Interviewer: The target is the metallopeptidase ImmA from Eubacteriales: METKAIAVRLVAKHHTRNPFRIADAMGFIVVLAPLVDMRGFQQRTQRRNIIYINQDLDEQQQGLVCAHELGHHLLHRGLNRMFMDHSTRIVTQKFENEAHQLSLELVYSDEELNPFLTLPIVDAAAYMGVPVSLANRRMSTVQPTLWAEFE

The starting minibinder is: DEISPEEADELMDQLQERDPEAYFRARTAFGRSATKGFENGPNDPEGQRLFEEAMEILREFRRRQ

The two are predicted to dock like this:
């Protein structure tokens, strides 16, 4: 299942792109914590999953961490058999890339990213708060508004 | 002595219950590795080292079962 389709479904189901509201609706506990050299992580319990987010990140980055951790949960449910045949490190990095892509597709709409289609990628990266490589991948999935308007 | 992503998840759950101190060390190393991957890309040497540190904790735990 493509990450874009998952993001679209989540926004439609929960009527928001706010990852904290989505996490709450999905039954996650979100905790801001004094983490060292770490953006965040997820801890599973028998009752609920807990997302820990570095309290020293600004609000944009905290939202991206929350969305990224939601992505890990969602992609495991949809992709639980895909990683069994390969090196854990290579497969884990592919999974991290997919979780980052899903997080950007969840937090940022195609409409709000459209103005960046004609700008240097560093501008899109700065806007989204991610490195250029992740911004490039996200921008590759933006449906142009101008194209949609001519149809 | 490979550990699949699904087996790693299962071992982390078992580690959390049976050896919470080792669990926190492994989780911290995984979390810092992921942060390095975000900042510097997947080939960052410190990110790779941290990932292997966490995996060795899991391998040691599996050997003790």
């Amino acid at each position: 299942m493509e990450t874009k389709a998952i993001a679209v479904r989540l926004v439609a189901k929960h009527h928001t792109r706010n990852p904290f509201r989505i996490a709450d609706a999905m039954g996650f506990i979100v905790v801001l914590a004094p983490l060292v050299d770490m953006r965040g992580f997820q801890q599973r319990t028998q009752r609920r999953n807990i997302i820990y987010i570095n309290q020293d990140l600004d609000e944009q980055q905290q939202g991206l961490v929350c969305a990224h951790e939601l992505g890990h949960h969602l992609l495991h449910r949809g992709l639980n058999r895909m990683f069994m045949d390969h090196s854990t490190r290579i497969v884990t990095q592919k999974f991290e890339n997919e979780a980052h892509q899903l997080s950007l597709e969840l937090v940022y709409s195609d409409e709000e990213l459209n103005p960046f289609l004609t700008l240097p990628i560093v501008d899109a990266a700065a806007y989204m708060g991610v490195p250029v490589s992740l911004a490039n991948r996200r921008m590759s999935t933006v449906q142009p508004t101008l194209w949609a308007e001519f149809e | 002595d490979e550990i699949s992503p699904e087996e790693a998840d299962e071992l982390m759950d078992q580690l959390q219950e049976r050896d919470p101190e080792a669990y926190f060390r492994a989780r911290t190393a995984f979390g810092r590795s992921a942060t390095k991957g975000f900042e510097n890309g997947p080939n960052d040497p410190e990110g790779q080292r941290l990932f292997e540190e966490a995996m060795e904790i899991l391998r040691e735990f599996r050997r003790r079962q």

Designer: All structures and outcomes here are computed by a model, and none is measured.

Interviewer: The first substitution is Tyr23→Arg, in the binder's second helix, where the tyrosine grazes the target's Gln42 and Gln43. What happens?

Designer: Predicted affinity is much lower, and the model cannot place the binder reliably. Such light contacts don't explain that, though the ring may support the binder's own fold. The starting design remains the reference.

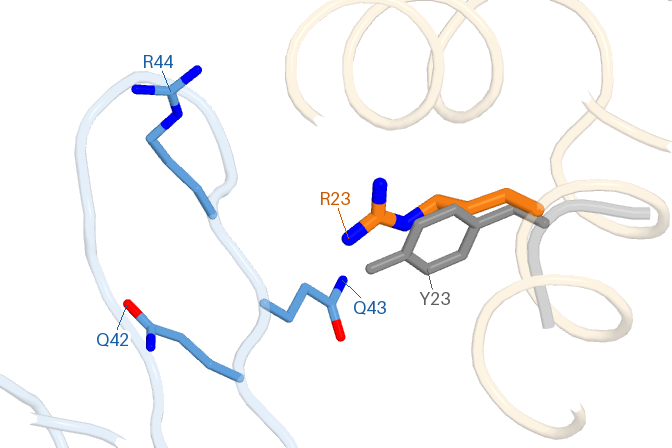
Tyr23→Arg near the target's Gln42, Gln43 and Arg44, with the old side chain gray, the new one orange and target residues blue. Only one of the repeated predictions is pictured each time, with dashes for its possible hydrogen bonds; the description keeps to bonds found in a majority of the models.

Interviewer: Along the same helix, Arg27 lies against the target's Phe41. What about Arg27→Gln?

Designer: That is computed to be unfavorable. Glutamine still meets Phe41 and hydrogen bonds to the target's Gln42 backbone, but the binder shifts. Its first helix gains contacts with the target's Arg81, while its Phe51 leaves the target's Arg89. Arginine's long, charged side chain may suit the aromatic ring better.

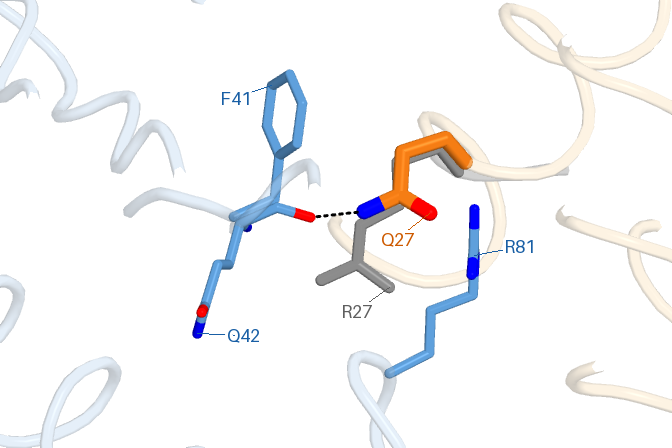
Arg27→Gln with the target's Phe41, Gln42 and Arg81.

Interviewer: And Ala34→Gly, where the binder's alanine just brushes the target's Glu96?

Designer: Predicted affinity is essentially unchanged. Glycine makes no lasting contact with the target, so the methyl group seems to contribute little. The reference keeps alanine.

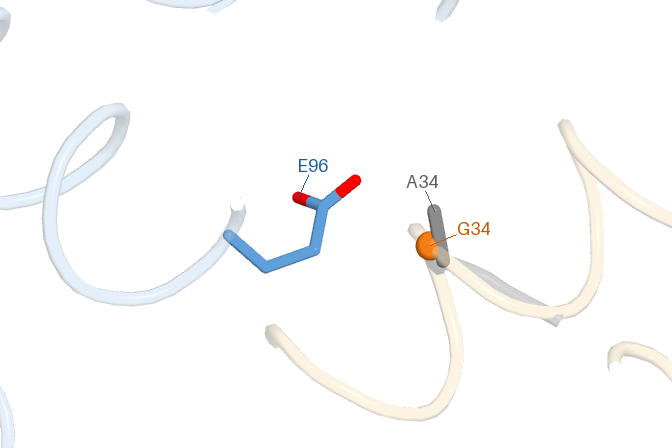
Ala34→Gly beside the target's Glu96.

Interviewer: Back at the arginine facing the target's Phe41, how does Arg27→Phe fare?

Designer: It is computed to be strongly unfavorable, leaving no dependable binding arrangement. Aromatic rings can stack, but a rigid ring may not fit where a flexible arginine does.

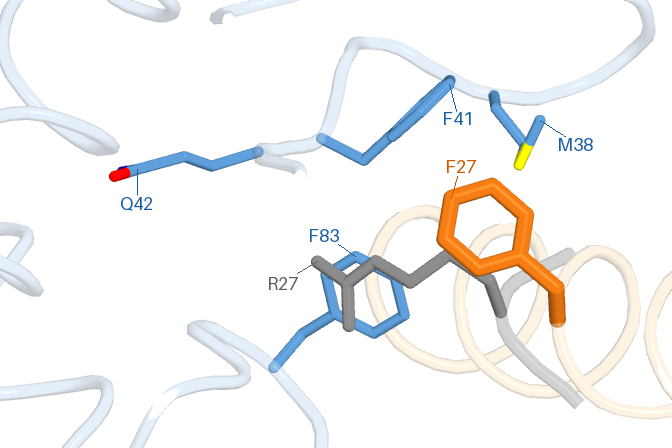
Arg27→Phe among the target's Met38, Phe41, Gln42 and Phe83.

Interviewer: And Arg27→Thr, putting a small side chain opposite that same ring?

Designer: Predicted affinity is lower. Threonine keeps the Phe41 contact, yet the binder moves again. Touching the ring is evidently not enough, and all the replacements tried lack arginine's reach and positive charge.

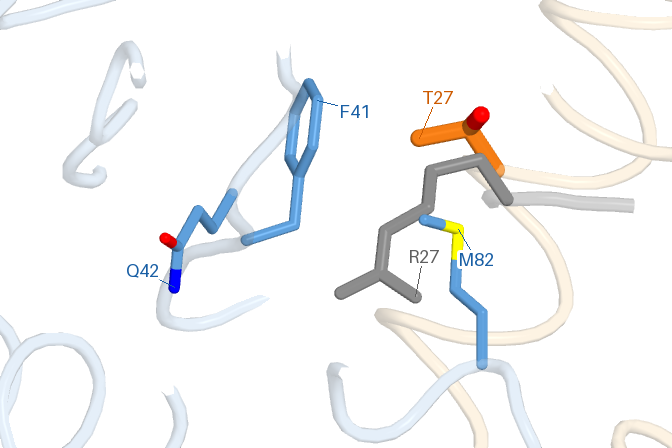
Arg27→Thr with the target's Phe41, Gln42 and Met82.

Interviewer: Gly31, also in the second helix, lightly touches the target's Met38. What does Gly31→Val do?

Designer: Predicted affinity is far lower, with no trustworthy placement. The helix probably passes too close to the target here to admit a branched side chain.

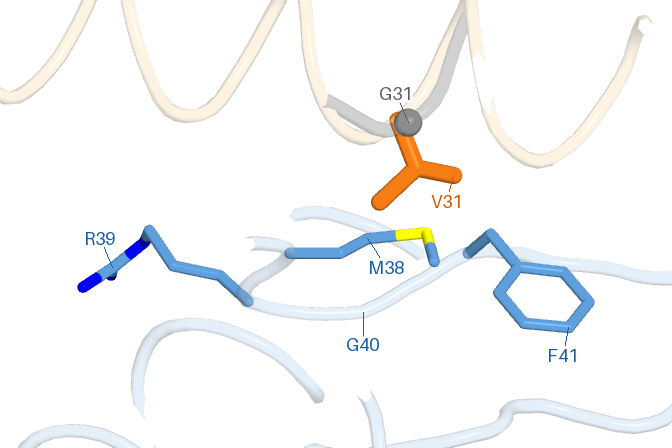
Gly31→Val laid onto the reference's pose, beside the target's Met38, Arg39, Gly40 and Phe41.

Interviewer: In the binder's first helix, Asp9 makes faint contact with the target's Arg44 and His76. What about Asp9→Arg?

Designer: The charge reversal is computed to be highly unfavorable, and the complex becomes uncertain. A likely cause is repulsion from Arg44, which also forms a salt bridge with the binder's Asp13.

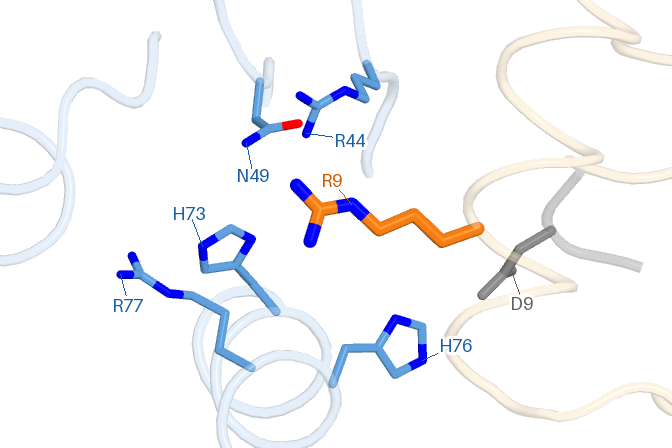
Asp9→Arg near the target's Arg44, Asn49, His73, His76 and Arg77.

Interviewer: Nearby, the binder's Glu6 skims the target's Met84. How does Glu6→Leu turn out?

Designer: Predicted affinity is higher, and this variant becomes the reference. Leucine makes only a glancing contact with the target's Asn80, so the contacts don't account for the gain. An uncharged side chain may simply suit this edge better.

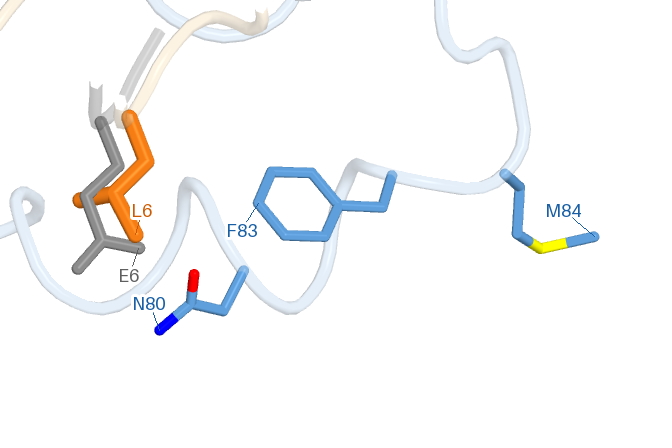
Glu6→Leu near the target's Asn80, Phe83 and Met84.

Interviewer: With Leu6 in place, what about Gly31→Asn, at the glycine next to the target's Met38?

Designer: Predicted affinity is much lower, and the model finds no convincing fit. Polar asparagine fares like nonpolar valine, which points to a lack of room.

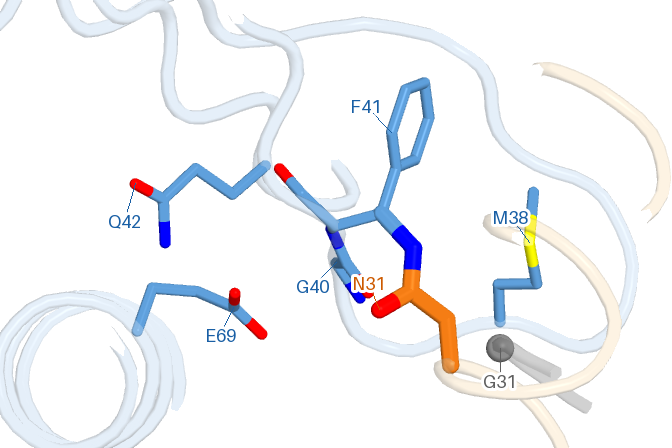
Gly31→Asn among the target's Met38, Gly40, Phe41, Gln42 and Glu69.

Interviewer: Ala34→Ser adds a hydroxyl where the alanine brushes the target's Glu96. What follows?

Designer: It is computed to be unfavorable, although serine hydrogen bonds to Glu96. Elsewhere, the binder's Pro5 trades the target's Thr88 for Phe95, its Glu52 pairs with the target's Arg89, and its Arg32 stops resting on the target's Val36. Since glycine is tolerated, the hydroxyl is the likely problem: its bond may not repay the cost of shedding water and disturbing other contacts.

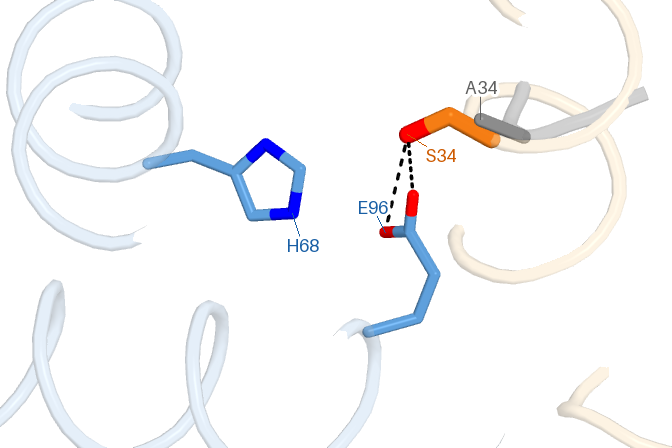
Ala34→Ser with the target's His68 and Glu96.

Interviewer: In the binder's third helix, Phe51 nestles against the target's Thr88, Arg89 and Thr92. What does Phe51→Ile give?

Designer: A lower predicted affinity. Isoleucine only grazes Thr92, and the binder's Ile3 and Met55 both lose hold of Thr88, though its Gln16 gains a hydrogen bond to the target's Gln43. The broad ring seems to seat this whole patch.

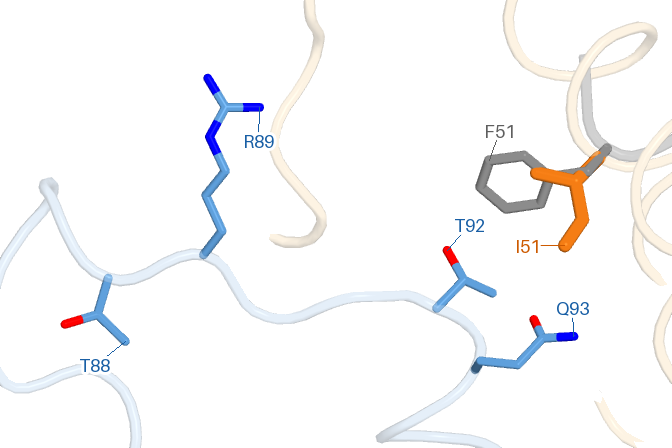
Phe51→Ile facing the target's Thr88, Arg89, Thr92 and Gln93.

Interviewer: The binder's Arg32, in the second helix, hydrogen bonds to the target's Val36 backbone and lies along Val36, Asp37 and Met38. What about Arg32→Gly?

Designer: That is computed to be very unfavorable, with no reliable docking. Glycine removes the side chain that reaches this target loop, and it may also loosen the helix.

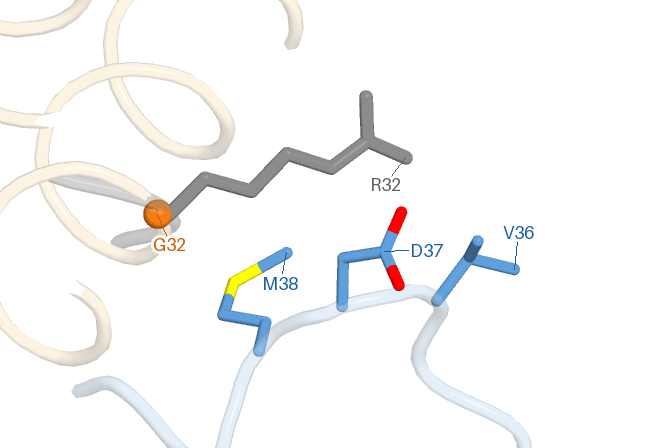
Arg32→Gly laid onto the reference's pose, beside the target's Val36, Asp37 and Met38.

Interviewer: Further along that helix, Phe38 sits among the target's Arg39, His100, Val130, Pro131 and Leu134. How does Phe38→Leu do?

Designer: Predicted affinity is far lower, and the binder's position is unresolved. Leucine is hydrophobic too, but probably too small to fill this pocket.

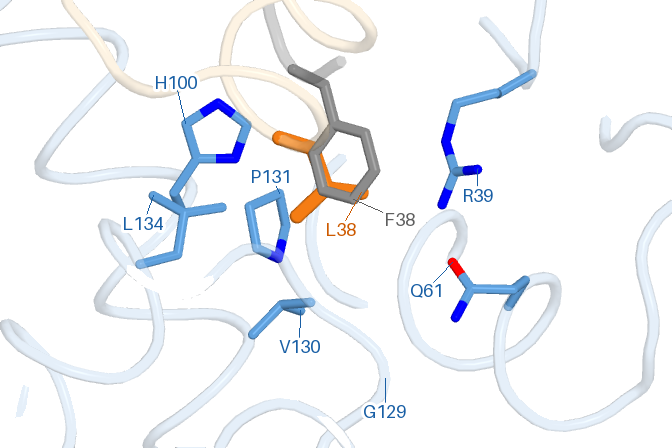
Phe38→Leu with the target's Arg39, Gln61, His100, Gly129, Val130, Pro131 and Leu134.

Interviewer: And Phe38→Met, a more flexible side chain in the same pocket?

Designer: It too is computed to be strongly unfavorable, without a credible complex. Together the two variants suggest that the pocket needs a flat aromatic ring, perhaps to lie against the target's Arg39 and His100.

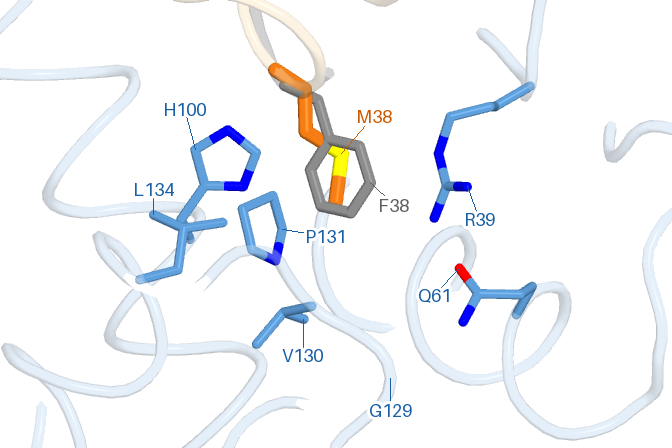
Phe38→Met with the target's Arg39, Gln61, His100, Gly129, Val130, Pro131 and Leu134.

Interviewer: Arg32→Asn puts a polar amide where the arginine meets the target's Val36 to Met38 loop. What is the result?

Designer: Predicted affinity is much lower, and no placement is dependable. Asparagine can donate hydrogen bonds, but like glycine it lacks the length and positive charge that probably matter beside the target's Asp37.

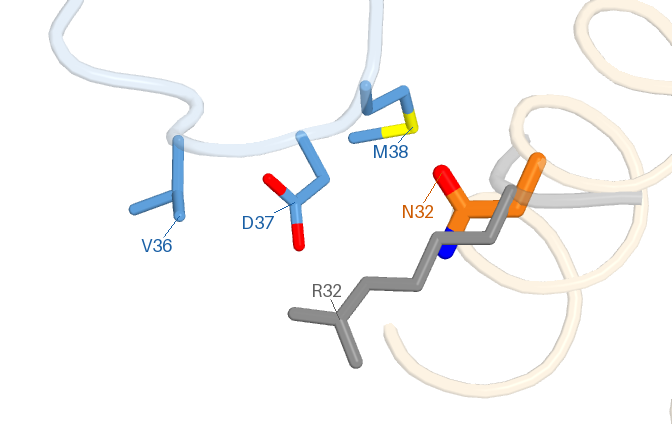
Arg32→Asn beside the target's Val36, Asp37 and Met38.

Interviewer: Gln48, in the binder's third helix, has a slight contact with the target's Arg89. What about Gln48→Ile?

Designer: This is computed to be favorable, and the variant becomes the reference. Isoleucine settles against Arg89, plausibly on the nonpolar stretch of its side chain. The binder's Gln16 also gains a hydrogen bond to the target's Gln43, while its Arg32 no longer rests on the target's Val36 but keeps the backbone hydrogen bond.

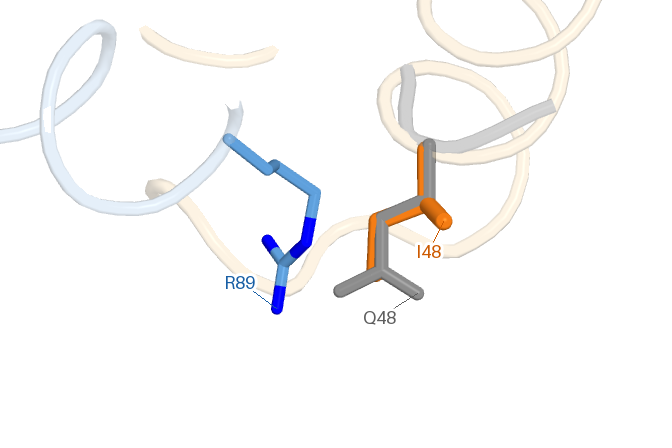
Gln48→Ile beside the target's Arg89.

Interviewer: Which design is best overall?

Designer: The one carrying Glu6→Leu + Gln48→Ile, whose predicted affinity is far higher than the start's and whose interface is modelled with confidence: DEISPLEADELMDQLQERDPEAYFRARTAFGRSATKGFENGPNDPEGIRLFEEAMEILREFRRRQ

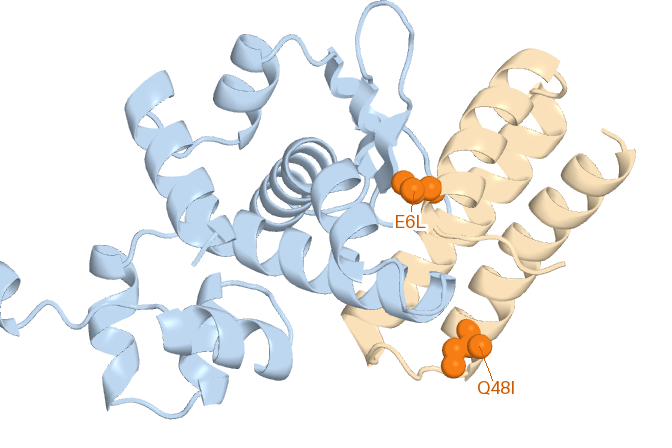
The final complex, with the target pale blue, the binder pale orange and the side chains changed from the start as orange spheres.

Interviewer: So what does this target want from a binder?

Designer: The predictions favor a second helix with Phe38 in the pocket around the target's His100 and Pro131, Arg27 against the target's Phe41, and Arg32 reaching the target's Val36 and Asp37. That helix does best keeping Tyr23, a glycine at 31, and alanine or glycine at 34. In the third helix, they favor aromatic Phe51 on the target's Thr88, Arg89 and Thr92, with nonpolar Ile48 also covering Arg89. In the first, they favor leucine at 6 and acidic Asp9 and Asp13, which both form salt bridges with the target's Arg44 in the final model.

They disfavor a positive charge at binder position 9, added bulk at 31, a hydroxyl at 34, and replacing the key arginines or phenylalanines. A new hydrogen bond alone does not ensure higher predicted affinity. The computed gains come from placing nonpolar side chains at lightly engaged positions while leaving the anchors intact.